Substitutions in a minibinder for prophage minor tail protein Z

The target is prophage minor tail protein Z (GPZ) from Pseudomonadota, possibly a single domain of it. The site combines an exposed strand with neighbouring helices and loops.

Target sequence: MLVSRWENIEGLRRYASGIKRLQTEFPKVLPRIVNQVGRRARTRVVRNLTKQTGLQRQVIVRAVKNIDTAKPGKLFYSLQSRGGFIRLKYFRARETRQGVSAHPFGKRRVFPGTFIMGGQFPYRHVKKWNLDGHVYRRIGRASQRRVTQVKSDVRIPDEMVRGESRTAFEREATVTMPPRVEAVIRKLIG

Starting binder, 84 residues: DEEIKRLEKMIEDYKRRIREKEEEIKRAVRENKIKVEIKKEKDEAILTFTLEEEEMLKEFLKLFKELKELVLNLADAIEEKRKA

This is the structural model for those sequences.
């Protein structure tokens, strides 16, 4: 559009109208690009978090929130996660003779002295207490009959900002976005 | 006639300045204007990326606004000359 020649009054006024359209369209396109790259980054963060944590994708999708999207005048995109140590139940927990087997961080291991159901292994098919599938460990003296829920060492916020999850977010922002912004600027200017 | 030539010269100068600014913005986006921030508290994390070229974009659009006005002034100047 910047290579037009001055030929007549009507052509000059058309050129000016083209510039006016550029002024109105340009601010709308940049937020769209930021958000496209952001959604792409979120997908990759979710995918990598699933692998890093050992949690199902559905859990990660619910935990990773898009709290900022780009608008004219606000060209940023944000992902947030919150939460403490995730309970062991969510890592494909199952009972064994030595304790509950689960795979936090995607690495299966046995947690000694833990249980899900009442009774004696392997015939623990009696649901005497409604434990809702959670993993428990007895605490204190046996006569006290006290239990606590077992948590993994997995925190979604910790994993989101490290490893391949962090790298994926950084790559989308710093590698994917620049050529897309350049392409849009080229198209709009001509 | 002198005014028309002056406007034409100013318009060409602005077109050149716009091209130079375009290349400056492209370079900045590639090198400096994308910021990634990581905020981590005990039980919360936020990942943010920002395209930090709002000021350069404002300057760029201002050049287009001024070019538009010059082009319209040129059209008006030519029209007035034809009426004389």
């Amino acid at each position: 559009m910047l290579v037009s020649r001055w030929e007549n009054i009507e052509g000059l006024r058309r050129y000016a109208s083209g510039i006016k359209r550029l002024q109105t369209e340009f601010p709308k396109v940049l937020p769209r690009i930021v958000n496209q790259v952001g959604r792409r980054a979120r997908t990759r963060v979710v995918r990598n978090l699933t692998k890093q944590t050992g949690l199902q994708r559905q859990v990660i999708v619910r935990a990773v929130k898009n709290i900022d999207t780009a608008k004219p005048g606000k060209l940023f995109y944000s992902l947030q996660s919150r939460g403490g140590f995730i309970r062991l139940k969510y890592f494909r927990a199952r009972e064994t003779r030595q304790g509950v087997s689960a795979h936090p961080f995607g690495k299966r291991r046995v947690f000694p002295g833990t249980f899900i159901m009442g009774g004696q292994f392997p015939y623990r098919h009696v649901k005497k207490w409604n434990l809702d599938g959670h993993v428990y460990r007895r605490i204190g003296r046996a006569s006290q009959r006290r239990v606590t829920q077992v948590k993994s060492d997995v925190r979604i916020p910790d994993e989101m900002v490290r490893g391949e999850s962090r790298t994926a977010f950084e790559r989308e922002a710093t590698v994917t976005m620049p050529p897309r912004v350049e392409a849009v600027i080229r198209k709009l200017i001509g | 006639d002198e005014e028309i030539k002056r406007l034409e010269k100013m318009i060409e100068d602005y077109k050149r300045r716009i091209r130079e600014k375009e290349e400056e913005i492209k370079r900045a986006v590639r090198e400096n204007k994308i910021k990634v921030e990581i905020k981590k508290e005990k039980d919360e994390a936020i990942l943010t990326f920002t395209l930090e070229e709002e000021e350069m974009l404002k300057e760029f659009l201002k050049l287009f606004k001024e070019l538009k006005e010059l082009v319209l002034n040129l059209a008006d100047a030519i029209e007035e000359k034809r009426k004389a």

All structures and effects on binding here are computed, not measured. Each variant is made from the incumbent, the best design so far, and its substitutions are kept only if it ranks higher. Residues belong to the binder unless marked as the target's.

What verdict would you give L51V + K68E for predicted binding?

Result: Favourable; this becomes the incumbent. On strand 2, V51 keeps the backbone hydrogen bond to target L75 but loses contact with target V34. On helix 2, E68 adds a hydrogen bond to target Q23, and its negative charge may suit the nearby target K20 better than lysine does. Either substitution could be responsible.

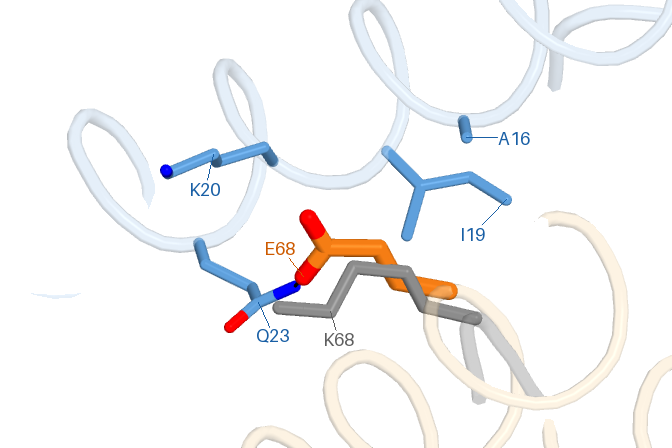
K68E beside target K20 and Q23, with the old side chain gray, the new one orange and target residues blue. The close-ups each come from a single predicted structure, whose polar contacts are dashed; the description keeps to bonds found in a majority of the models.

Is predicted binding enhanced by D43M + F60L?

Result: No, essentially unaltered. Loop residue 43 trades its salt bridge with target R155 for contact with target G84. On helix 2, the smaller L60 loses contact with target F26 and I189. These losses appear tolerable together.

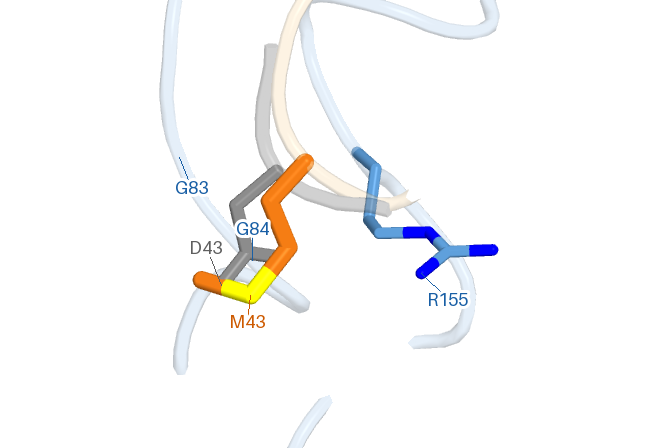
D43M near target G83, G84 and R155.

If I46T + A75E were made, would modelled binding suffer?

Result: No, it improves, giving a new incumbent. On strand 2, T46 replaces packing against target I67 and Q80 with a hydrogen bond to that glutamine. On helix 2, E75 leaves target L12 and forms a salt bridge with target R13. Helix 1 also gains contacts with target W6, so the cause is uncertain.

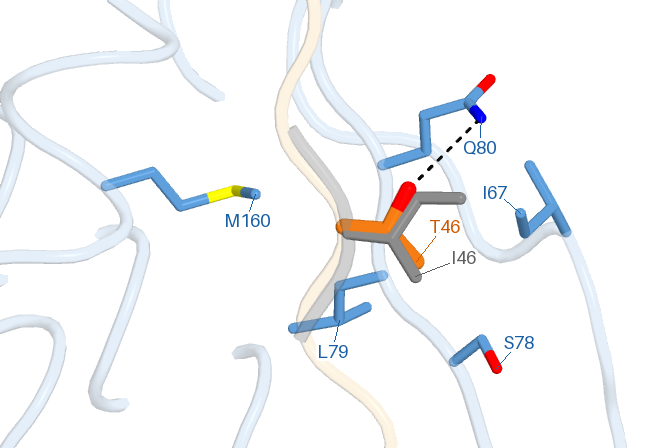
I46T beside target I67 and Q80.

True or false: relative to the incumbent, A45G + L47G would favour predicted binding.

Result: False; it falls sharply. Both strand 2 positions keep their backbone hydrogen bonds, but residue 45 loses target P157, and residue 47 loses target M160, V161 and F169. The glycines probably leave this hydrophobic surface uncovered and loosen the strand.

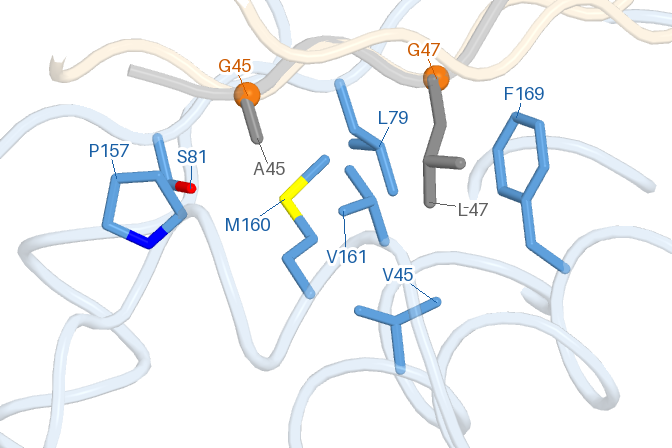
A45G + L47G with target P157, M160, V161 and F169.

What verdict would you give F60L + E75A for computed binding?

Result: Favourable; binding is predicted to rise, and this becomes the incumbent. L60 still touches target F26. The restored A75 gives up the salt bridge with target R13 and touches target L12, while neighbouring D76 pairs with that arginine instead. This handover may preserve the charge pairing, though neither substitution is tested alone.

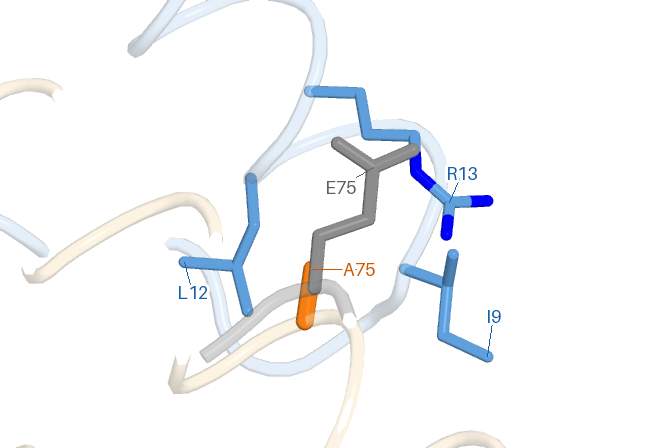
E75A near target I9, L12 and R13.

Is predicted binding enhanced by A75L + R82V?

Result: No, greatly diminished. Toward the end of helix 2, leucine 75 reaches target I9 and R13 as well as L12, while valine 82 loses the arginine's contact with target I9. Contacts shift elsewhere too, so the added bulk at 75 may displace the binder.

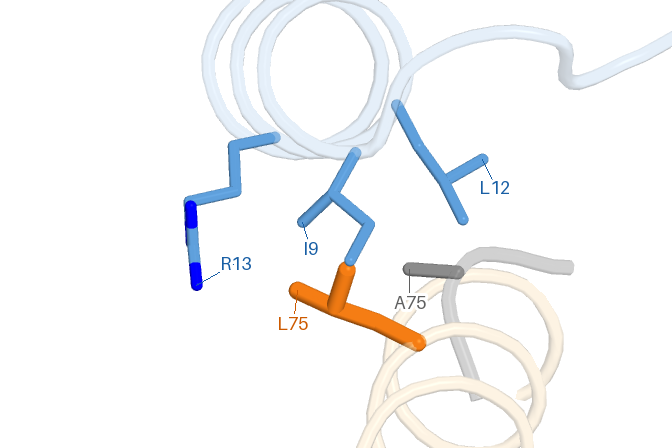
A75L near target I9, L12 and R13, with the old binder laid onto the new pose.

If E22D + F49Y were made, would predicted binding suffer?

Result: No, it holds steady. On helix 1, the shorter D22 loses a hydrogen bond to target Y15. On strand 2, Y49 retains the aromatic packing and adds hydrogen bonds to the backbone of target V34 and G38. Gain and loss may cancel.

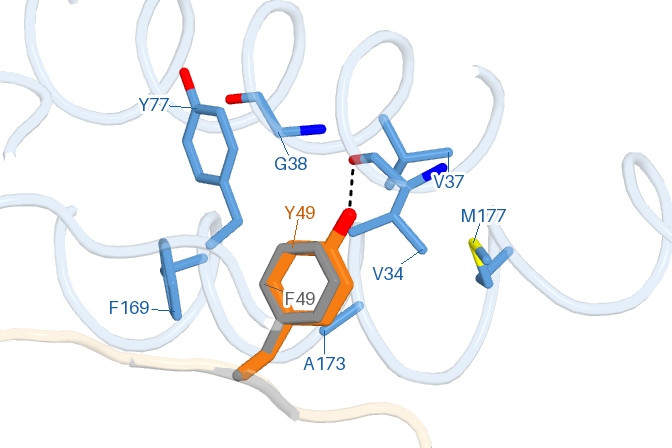
F49Y among target V34, G38, Y77 and F169.

True or false: E53D + K83E would favour modelled binding.

Result: False; it weakens. At one end of helix 2, residue 53 still touches target L75; at the other, residue 83 has no stable target contact before or after. M56 loses target V181, but the contacts offer no clear explanation.

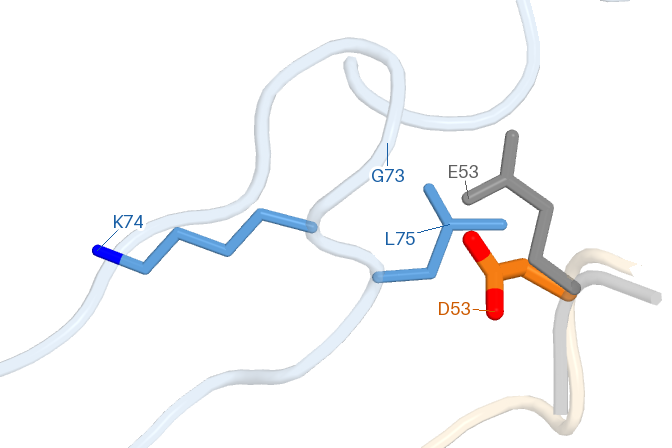
E53D beside target G73, K74 and L75.

What verdict would you give E44H + L47F?

Result: Neutral; predicted binding is flat. On strand 2, H44 loses a hydrogen bond to target Q80 and a salt bridge with target R82. F47 keeps leucine's contacts and adds target V45, S165 and R166. There seems to be room for a ring, whose packing may offset the polar losses.

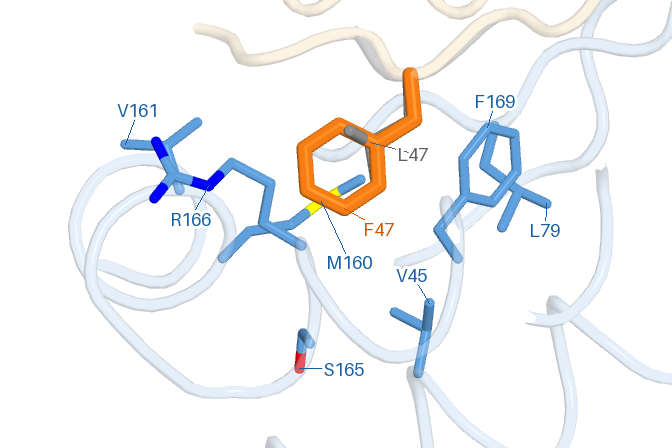
L47F among target V45, M160, V161 and F169.

Is computed binding enhanced by T46V + M56G?

Result: No, essentially unchanged. V46, lacking threonine's hydroxyl, exchanges a hydrogen bond for packing against target I67 and Q80. On helix 2, G56 loses methionine's contact with target V181. Neither lost interaction appears indispensable.

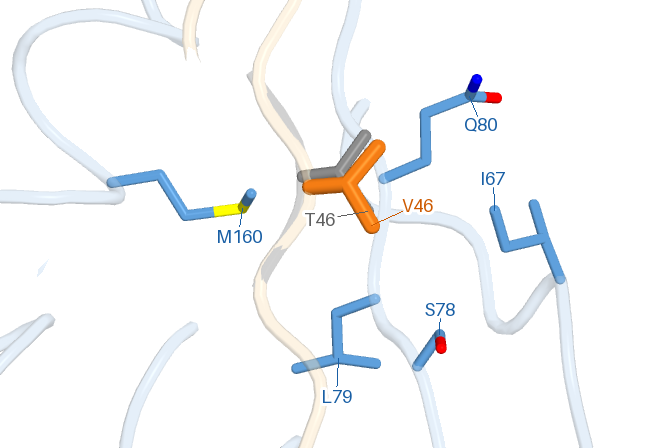
T46V beside target I67 and Q80.

If K15E + T48I were made, would predicted binding suffer?

Result: Yes, it would. On helix 1, residue 15 goes from grazing target E7 to a salt bridge with target R5 and a hydrogen bond to target Y15, which E22 releases. On strand 2, I48 still touches target F76 but cannot form threonine's hydrogen bond to target S78. The lost bonds may outweigh the new ones.

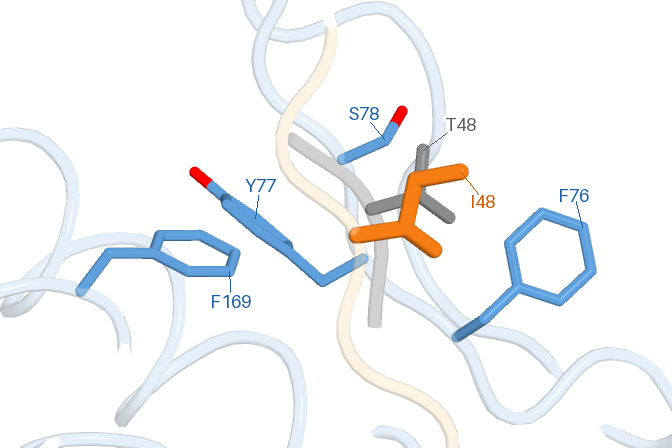
T48I beside target F76 and S78.

True or false: L47I + V51L would favour predicted binding.

Result: False; it stays about the same. The differently branched I47 keeps target F169 but loses target M160 and V161, while the longer L51 adds target L30. A45 now touches target V161, so redistributed hydrophobic packing may compensate.

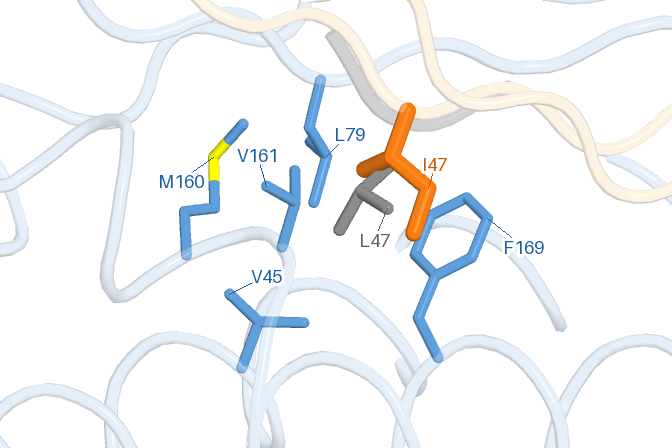
L47I near target M160, V161 and F169.

What verdict would you give D43K + L47G?

Result: Unfavourable; predicted binding drops steeply. K43 loses the salt bridge with target R155, and G47 loses all of leucine's packing. Because an earlier variant tolerates losing that bridge, glycine is the likelier cause, although the charge reversal may contribute.

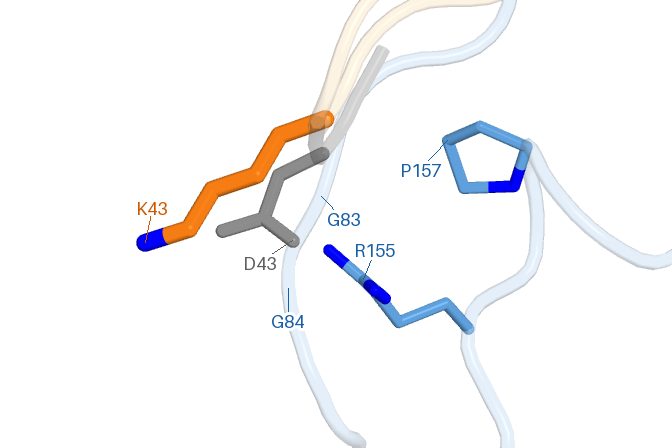
D43K near target G83, G84 and R155.

Is modelled binding enhanced by D43L + D76E?

Result: No, greatly diminished. L43 keeps its backbone hydrogen bond to target G83 but cannot pair with target R155. E76, though still acidic, loses the salt bridge with target R13. Losing bridges in both the loop and helix 2 may be too costly.

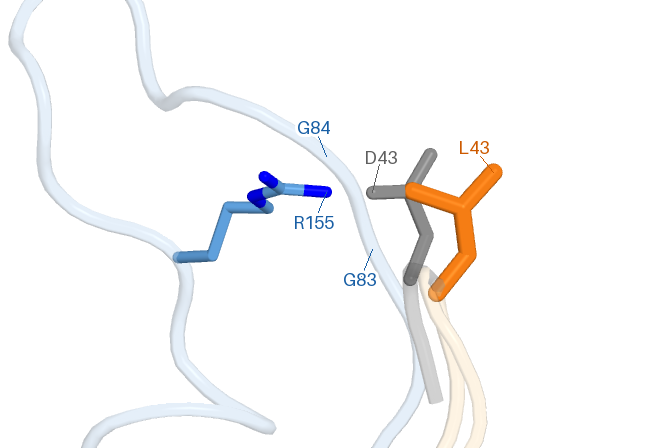
D43L near target G83 and R155.

If T46I + L47S were made, would predicted binding suffer?

Result: Yes, severely. I46 swaps its hydrogen bond for packing against target I67 and Q80, much as the tolerated valine does. Small, polar S47 keeps target F169 but loses target M160 and V161. Isoleucine loses those same contacts in a neutral variant, so side-chain size and hydrophobicity probably matter more than the particular partners.

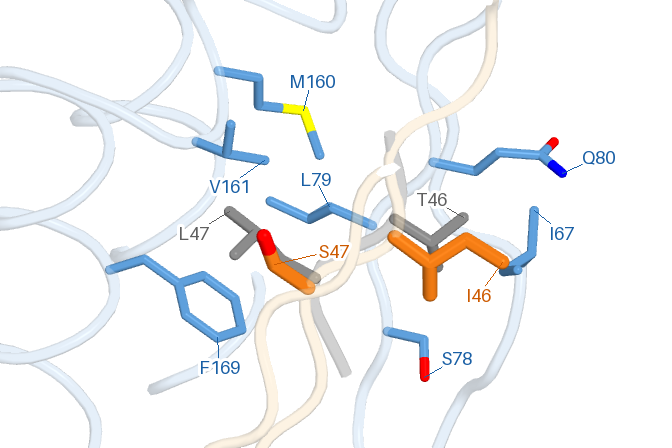
T46I + L47S with target I67, Q80, M160, V161 and F169.

The best design overall carries I46T + L51V + F60L + K68E. It is predicted to bind far better than the start, with a confidently modelled interface.

Final sequence: DEEIKRLEKMIEDYKRRIREKEEEIKRAVRENKIKVEIKKEKDEATLTFTVEEEEMLKELLKLFKELEELVLNLADAIEEKRKA

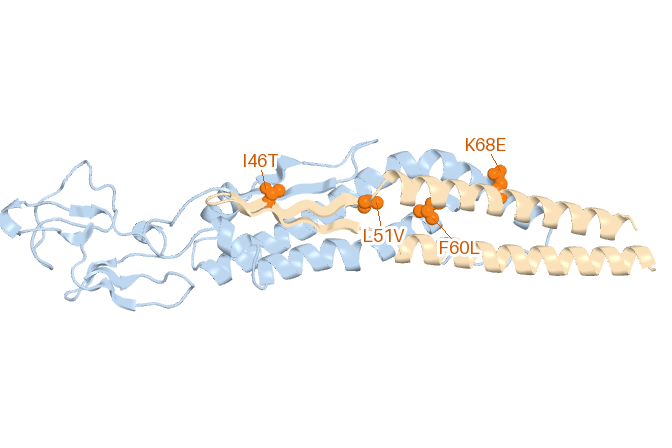
The final complex, with the target pale blue, the binder pale orange and side chains that differ from the start as orange spheres.

The predictions favour a binder whose residues 43 to 51 pair, backbone to backbone, with the target's strand and flanking loops. Position 47 appears to need a sizeable hydrophobic side chain: leucine, isoleucine and phenylalanine all fit, whereas every variant with glycine or serine there fares far worse. Position 49 accommodates phenylalanine or tyrosine, 46 threonine or valine, and 51 valine or leucine, while threonine is the safer choice at 48.

Along helix 2, the favoured design places hydrophobic L60, F64 and V71 against the target's helices, E68 beside target K20 and Q23, a small alanine at 75, and D76 and E79 against target R13. Since all substitutions come in pairs, individual preferences remain inferences, but the predictions argue against stripping position 47, combining a bulky leucine at 75 with loss of the binder's R82, or removing the salt bridges of D43 and D76 together.